Nanobody substitutions against S-(hydroxymethyl)glutathione synthase

The target is S-(hydroxymethyl)glutathione synthase from Gammaproteobacteria: MISGSCLCGAVKFTIKNQPKKFYRCHCSLCRRQSGVGHNLATIVKVEDFDWQTSKELISSWKKESGYRNDFCKKCGSTVPNILRGQPYVWLPLGLLNENIKADCCGDFCTDDSMVWDCVRSANSNKKAVSSLFDLLVMLNVEQAKLE

The starting nanobody, with residues numbered sequentially along the chain: DVQLVESGGGLVQAGGSLRVSCAASGRTFSIRVMGWFRQAPGKEREFVAAIIKSFDYTYYADSVKGRFTISRDSAKNTVYLQMNSLKPEDTAVYYCAASLSSDSATIRRPESYNYWGQGTQVTVSS

Structure prediction before any mutation:
């Protein structure tokens, strides 16, 4: 059981298992949402996630393209959101209260990287990940199908 | 303990609609999943729909997908099943169920649910 919260503590959640992997996305939307050169996040199954506080303190902003940012209406911290139509929750890793051991599984959209952002993993890709399922396998959330 | 009370059952003509409700009371904070099952005379209890509390993510039996909608009102600790385009085959006692755990592999299994309501009869005439 791992816990997380927004900056002011008004939004709290738990996840069942410690994440082992995270990723970074360097696209312009992620840079502007985070205010740094990339996001840094993981994905968990919806069944492994639980809110500890009322969702009434969460506001959403959604672009017509489907990009969304859920955030605490008191402090503005980005908080977890469900991936549209999928049983998976996007989780900014910096919200976790515990100091966990997790490794970067990849950097994506590096064509959009800012030159001053020098953080990279050995698995760097100019474009987005090819599919949600491929990302879930890289994050150790799902298993690759056997042929 | 958790108590579940269904309501809203009744008689409806084929092609019609009906909404059943399930109010949860007691120690509801530990509930992770709410579900609906149904049992027709002489048949086993079968899965209809379920909703995971955290993001209201839903699961449906193939036989009801597109016709039934499960939803939840957290303020009232109530789950609903909106049943549209009803068929005589939907005639059954509808049971509300609650689980203290969530697992997509077992969410359709009655034995995964810790608490059950008394059931409400839904009858669809041709």
């Amino acid at each position: 059981m791992i816990s997380g919260s927004c900056l002011c503590g008004a939004v709290k959640f738990t996840i069942k298992n410690q994440p082992k992997k995270f990723y970074r996305c360097h696209c312009s939307l992620c840079r502007r949402q985070s205010g740094v050169g990339h996001n840094l996040a993981t994905i968990v199954k919806v069944e492994d996630f639980d809110w500890q506080t009322s969702k009434e303190l969460i506001s959403s902003w959604k672009k017509e393209s489907g990009y969304r940012n859920d955030f605490c209406k008191k402090c503005g911290s980005t908080v977890p959101n469900i991936l549209r139509g999928q049983p998976y929750v996007w989780l900014p890793l910096g919200l976790l209260n515990e100091n966990i051991k997790a490794d970067c599984c990849g950097d994506f959209c590096t064509d959009d990287s800012m030159v001053w952002d020098c953080v990279r993993s050995a698995n760097s890709n100019k474009k987005a990940v090819s599919s949600l399922f491929d990302l879930l396998v890289m994050l150790n959330v799902e298993q690759a199908k056997l042929e | 303990d958790v108590q579940l009370v269904e309501s809203g059952g009744g008689l409806v003509q084929a092609g019609g609609s009906l909404r059943v409700s399930c109010a949860a009371s007691g120690r509801t904070f530990s509930i992770r999943v709410m579900g609906w099952f149904r049992q027709a005379p002489g048949k086993e209890r079968e899965f209809v729909a379920a909703i995971i509390k955290s993001f209201d993510y839903t699961y449906y039996a193939d036989s009801v997908k597109g016709r039934f909608t499960i939803s939840r009102d957290s303020a009232k600790n109530t789950v609903y099943l909106q049943m549209n385009s009803l068929k005589p085959e939907d005639t059954a006692v509808y049971y509300c169920a609650a689980s203290l755990s969530s697992d997509s592999a077992t969410i359709r299994r009655p034995e995964s649910y810790n608490y059950w309501g008394q059931g409400t009869q839904v009858t669809v005439s041709s």

All structures and effects here are computed, not measured, and come from comparing predicted interfaces.

1. Binder Asp103 in CDR3 lies near the like-charged target Glu47, while Ile107 has no steady contact. How do Asp103→Lys and Ile107→Leu fare? Prediction: The mutant comes out behind the starting design. Leu107 finds no partner, and Lys103 lies near target Lys16, probably trading one repulsion for another.

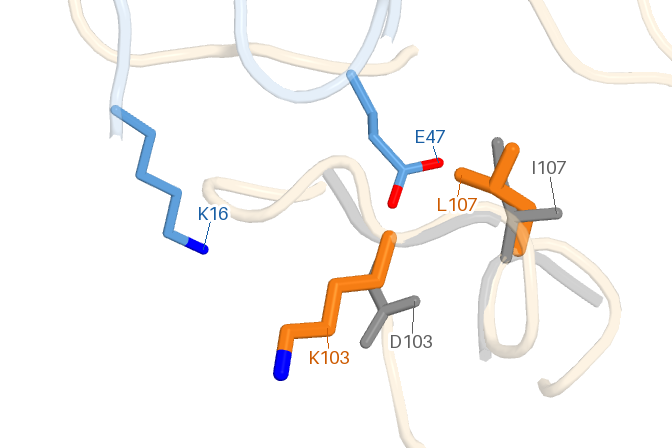
Asp103→Lys and Ile107→Leu with target Lys16 and Glu47, old side chains in gray, new ones in orange and target residues in blue. These views use one predicted model apiece and draw its polar contacts as dashes; the text follows the consensus of the predictions, so the two can differ.

2. What if Asp103→Lys and Ile107→Leu are joined by Thr58→Pro in CDR2 and Ala105→Ser in CDR3, where neither old residue steadily touches the target? Prediction: This mutant comes out ahead and becomes the running best. Lys103 only grazes target Glu47, the other three make no steady contact, and binder Arg32 loses its hydrogen bond to the Glu47 backbone. One or both added substitutions evidently matter, but the contacts do not show how.

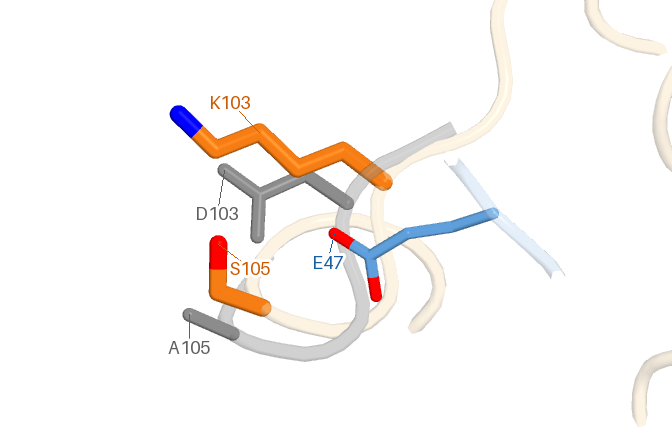
Asp103→Lys and Ala105→Ser with target Glu47.

3. Binder Phe29 rests on target Gln52, Ile52 on Val46 and Glu47, and Tyr57 on Val46, Ile82, Gly85, Gln86 and Pro87. Binder Ser102 touches Glu47 and hydrogen-bonds to its backbone. What follows from Phe29→Thr, Ile52→Tyr, Tyr57→Leu and Ser102→Asn? Prediction: The mutant falls far behind, and the model cannot place it reliably. Losing two aromatic rings may cost packing, though no substitution can be singled out.

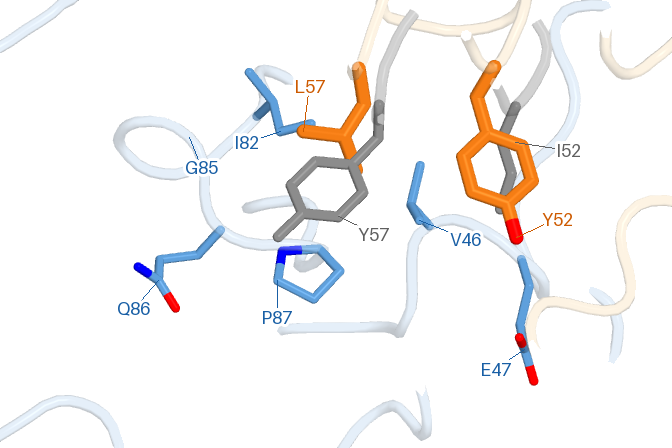
Tyr57→Leu and Ile52→Tyr with target Val46, Glu47, Ile82 and Gly85 to Pro87.

4. Neither Glu111 nor Tyr113 in the binder's CDR3 steadily contacts the target. What do Glu111→Ser and Tyr113→Trp do? Prediction: The pair comes out ahead, and both are carried forward. Neither new residue reaches the target, but binder Tyr59 and Leu107 now pack against target Leu146, and binder Ser104 hydrogen-bonds to the backbone of target Lys145. The loop may settle in a way that engages the target's C-terminal tail.

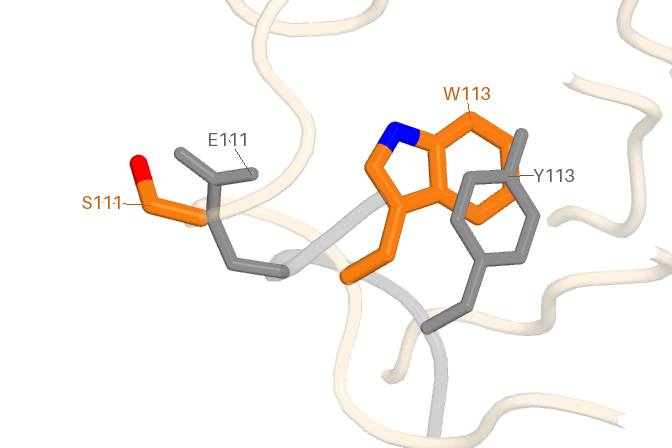
Glu111→Ser and Tyr113→Trp, with no target residue close enough to draw.

5. In CDR2, binder Lys53 brushes target Lys55. Binder Ser54 packs on target Phe49, hydrogen-bonds to the backbones of Val46 and Phe49, and uses its own backbone to bond with Trp51 and Lys55. How do Lys53→Thr and Ser54→Thr compare? Prediction: They leave the mutant far behind. Thr53 still brushes Lys55, while Thr54 keeps the packing and its own backbone bonds but loses the bonds to Val46 and Phe49. The site may be too tight for an extra methyl group.

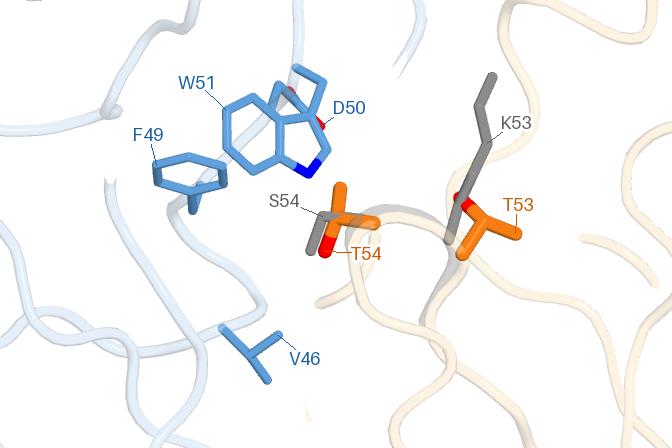
Ser54→Thr and Lys53→Thr with target Val46, Phe49, Asp50 and Trp51.

6. Binder Lys103 grazes target Glu47, and binder Ser105 packs on target Glu147 and shares a backbone hydrogen bond with Lys145. What comes of Lys103→Pro and Ser105→Ala? Prediction: The running best stays far ahead. Pro103 has no steady contact, Ala105 hardly reaches Lys145, and binder Ser104 between them loses its hydrogen bonds to Glu47 and Lys145. Proline's constrained backbone may distort the loop, although the lost hydroxyl could also contribute.

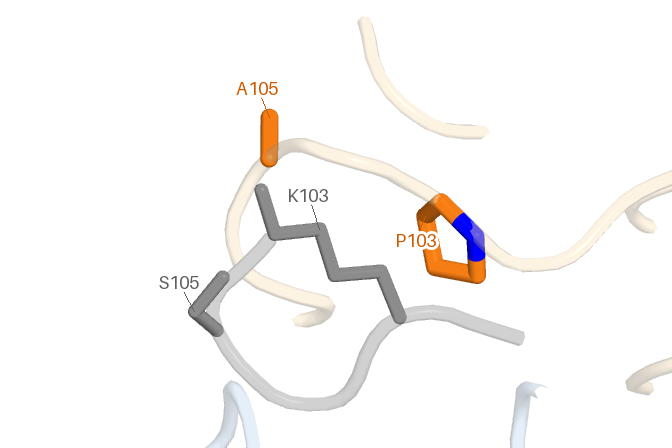
Ser105→Ala and Lys103→Pro, the old binder laid onto the new pose, with no target residue close enough to draw.

7. Binder Phe55 in CDR2 nestles among target Val46, Phe49, Trp51, Asn81, Ile82 and Val89, while binder Ser104 hydrogen-bonds to Glu47 and Lys145. What is the effect of Phe55→Ala with Ser104→His? Prediction: The mutant comes out far behind, with no dependable placement. Alanine would leave a largely hydrophobic pocket unfilled, and histidine may not fit serine's bonding geometry.

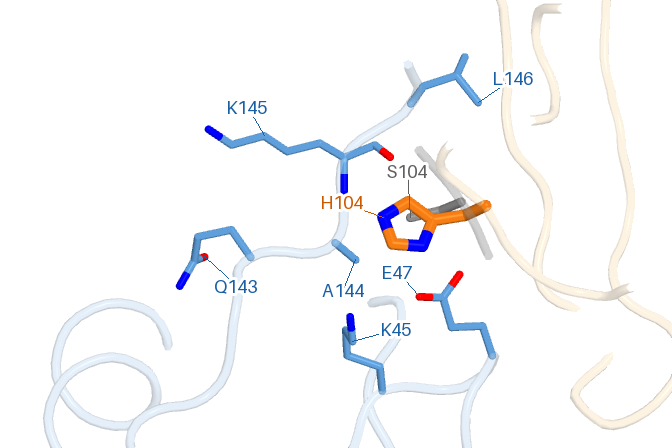
Ser104→His with target Lys45, Glu47 and Gln143 to Leu146.

8. Binder Ser54 bonds to the target's Val46 to Lys55 stretch, Tyr57 covers the patch around Pro87, Ser104 holds Glu47 and Lys145, and Ser105 touches the tail. How do Ser54→Asp, Tyr57→Trp, Ser104→Asp and Ser105→Asp fare? Prediction: Together they land far behind, and the pose is uncertain. Three new carboxylates near target Glu47, Asp50 and Glu147 are plausibly repelled, and tryptophan's bulk may add strain.

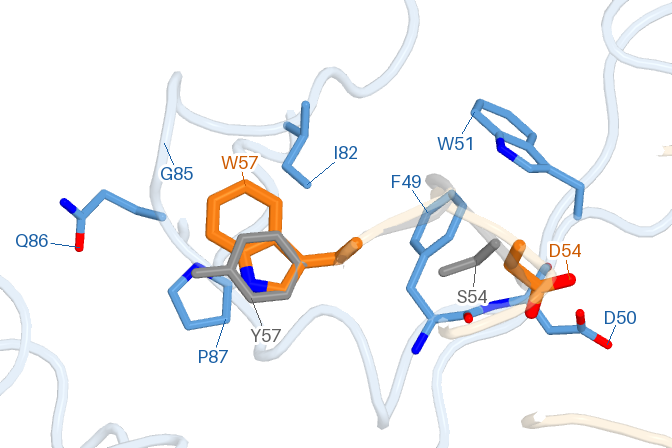
Tyr57→Trp and Ser54→Asp laid onto the earlier pose, with target Phe49 to Trp51, Ile82 and Gly85 to Pro87.

9. Binder Ile52 and Ser102 flank target Glu47, Phe55 fills the pocket by Trp51, and Tyr57 lies against Ile82 and Pro87. What happens with Ile52→Leu, Phe55→Trp, Tyr57→Arg and Ser102→Gly? Prediction: This combination trails far behind and has no reliable pose. Tryptophan may overfill the pocket and arginine may suit the mostly nonpolar patch poorly, but the four effects cannot be separated.

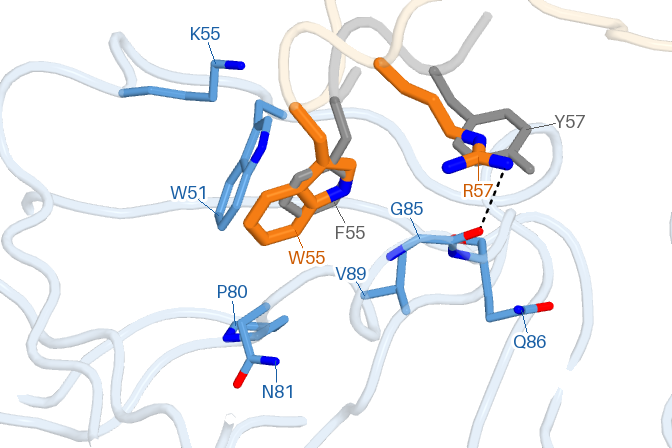
Phe55→Trp and Tyr57→Arg with target Trp51, Lys55, Asn81, Gln86 and Val89.

10. Binder Ser54 sits against target Phe49, and binder Tyr59 against target Leu146. What do Ser54→Arg and Tyr59→Lys bring? Prediction: The mutant finishes far behind, without a convincing placement. Arginine is probably too long for a site so close to the target backbone, and lysine removes a ring from the tail contact.

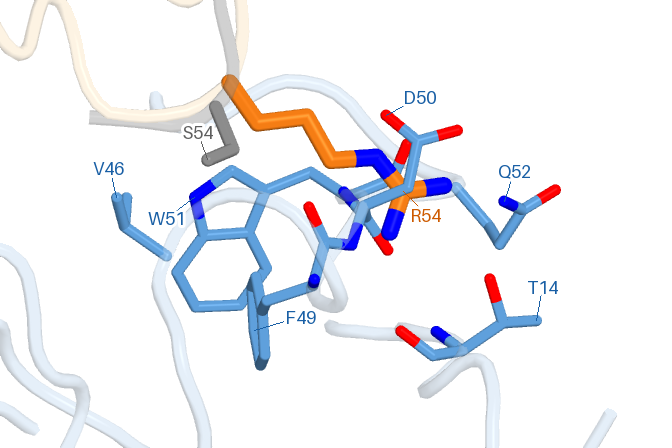
Ser54→Arg laid onto the earlier pose, with target Thr14, Val46 and Phe49 to Gln52.

11. Binder Ser54 bonds to the target backbone at Val46 and Phe49, and Tyr57 packs on Val46, Ile82, Gln86 and Pro87. How does Ser54→Tyr with Tyr57→Arg compare? Prediction: It comes out far behind, and the model settles on no trustworthy pose. Crowding at position 54, lost ring packing at 57, or both could be responsible.

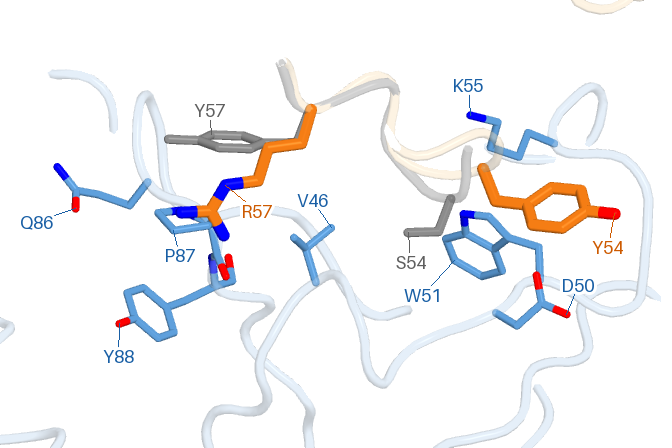
Ser54→Tyr and Tyr57→Arg laid onto the earlier pose, with target Val46, Asp50, Trp51, Lys55 and Gln86 to Tyr88.

12. Binder Ser105 contacts target Lys145 and Glu147, and binder Arg108 packs on Leu146 and Glu147. What results from Ser105→His and Arg108→Tyr? Prediction: The mutant falls behind. His105 keeps the backbone bond to Lys145 but stops packing on Glu147, and Tyr108 touches only Glu147. Thinner contact with the tail is the likely cost.

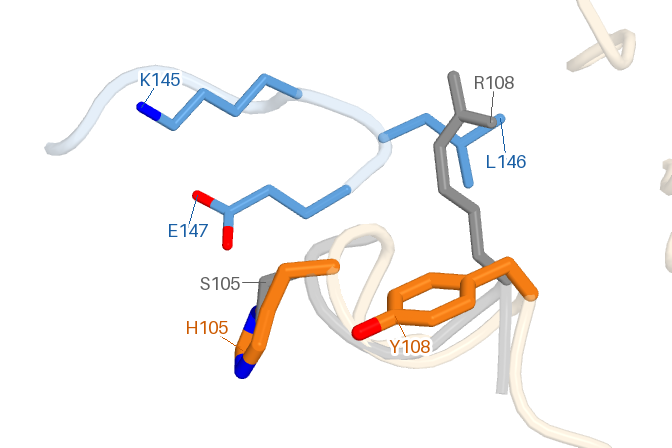
Ser105→His and Arg108→Tyr with target Lys145, Leu146 and Glu147.

13. Binder Leu107 packs on target Leu146, while Trp113 has no steady contact. What if Leu107→Ile and Trp113→Tyr restore the starting residues? Prediction: The running best remains ahead. Neither restored residue holds the target, binder Tyr59 leaves Leu146, and binder Ser104 loses its bond to Lys145. The tail contacts gained in mutant 4 thus seem to depend on Leu107, Trp113 or both.

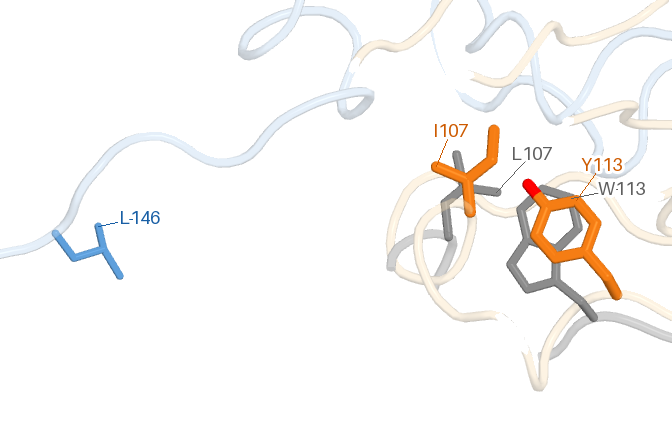
Leu107→Ile and Trp113→Tyr with target Leu146.

14. Binder Ile52 packs on target Val46 and Glu47, and Arg109 in CDR3 has no steady partner. How do Ile52→Tyr and Arg109→Leu fare? Prediction: The mutant comes out ahead and becomes the running best. Tyr52 touches the same two residues, and Leu109 none. Binder Tyr59 gains a hydrogen bond to the backbone of target Ala144, while binder Ser54 and Phe55 lose their contacts with Val46. A small shift favoring the tail may help, but neither substitution can take the credit alone. Tyr52, also present in mutant 3, is tolerated here.

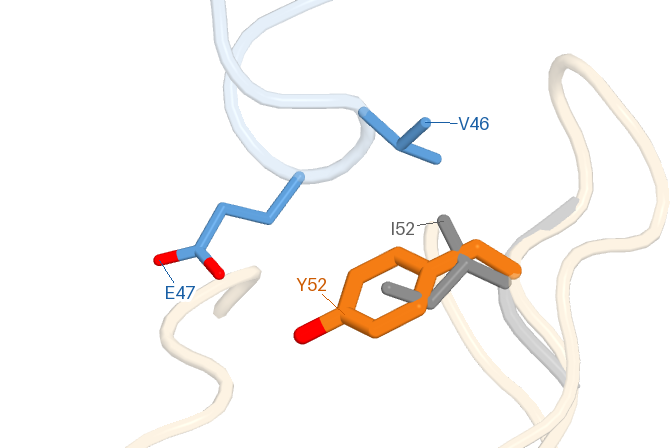
Ile52→Tyr with target Val46 and Glu47.

15. Binder Phe55 now packs on target Phe49, Trp51, Asn81, Ile82 and Val89, and Ser105 on Glu147. What do Phe55→His and Ser105→Asp do? Prediction: They put the mutant behind. His55 hydrogen-bonds to Val46, Phe49 and Lys55 but gives up Trp51, Asn81 and Val89, and Asp105 loses the tail. Binder Asp56 gains a salt bridge to target Lys55, while binder Arg32, Phe47 and Tyr52 each lose some packing. The new polar contacts apparently do not repay these losses.

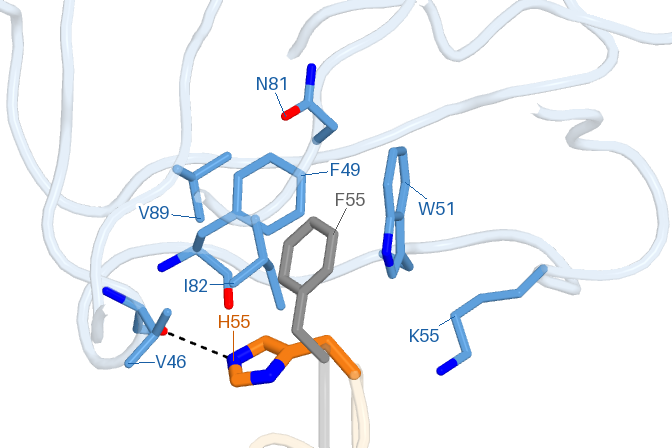
Phe55→His with target Val46, Phe49, Trp51, Lys55, Asn81, Ile82 and Val89.

16. Binder Ser54 bonds through its backbone to target Trp51 and Lys55, and Phe55 occupies the adjoining pocket. What follows from Ser54→Lys and Phe55→Trp? Prediction: The mutant ends up far behind and cannot be placed with confidence. Both side chains grow, probably beyond the available room.

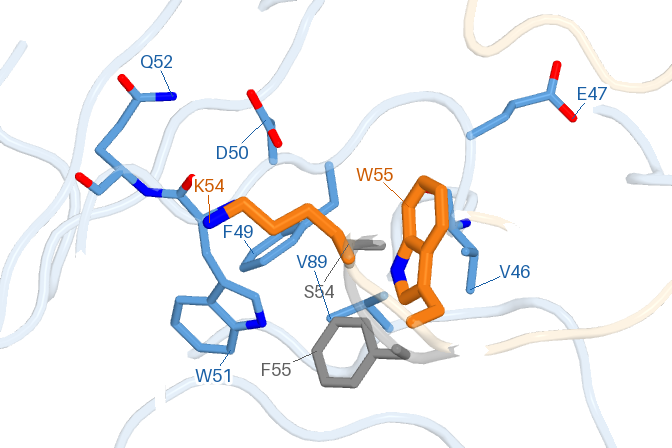
Phe55→Trp and Ser54→Lys laid onto the earlier pose, with target Val46, Glu47, Phe49 to Gln52 and Val89.

The overall best is mutant 14, which comes out far ahead of the start and has a confidently predicted interface. It carries Ile52→Tyr, Thr58→Pro, Asp103→Lys, Ala105→Ser, Ile107→Leu, Arg109→Leu, Glu111→Ser and Tyr113→Trp.

Its sequence is: DVQLVESGGGLVQAGGSLRVSCAASGRTFSIRVMGWFRQAPGKEREFVAAIYKSFDYPYYADSVKGRFTISRDSAKNTVYLQMNSLKPEDTAVYYCAASLSSKSSTLRLPSSWNYWGQGTQVTVSS

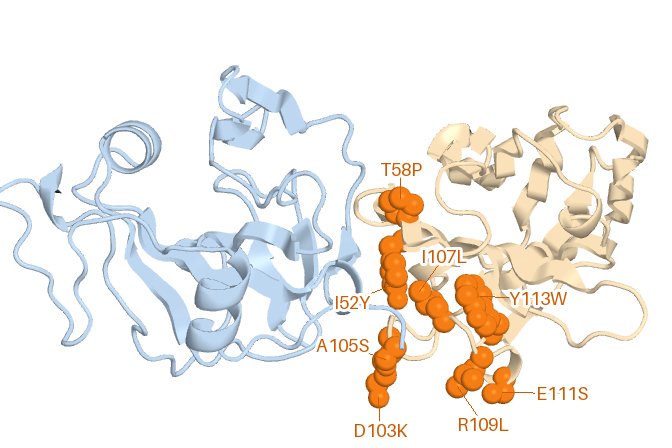
The final complex, with the target pale blue, the binder pale orange and side chains that differ from the start as orange spheres.

The predictions favor a CDR2 with small Ser54 against target Phe49 and Trp51, Phe55 in the hydrophobic pocket, and Tyr57 on the patch around Ile82 and Pro87. Binder position 52 accepts isoleucine or tyrosine against target Val46 and Glu47. In CDR3, they favor Ser104 bridging target Glu47 and Lys145, with Ser105 beside Glu147. Binder Phe47, Tyr59, Leu107 and Arg108 supply packing around target Leu146, perhaps helped indirectly by Trp113.

They disfavor anything larger than serine at binder position 54, replacing the rings at 55 and 57, proline at 103, and acidic residues at 104 and 105. Because every mutant combines substitutions, each of these preferences is an inference.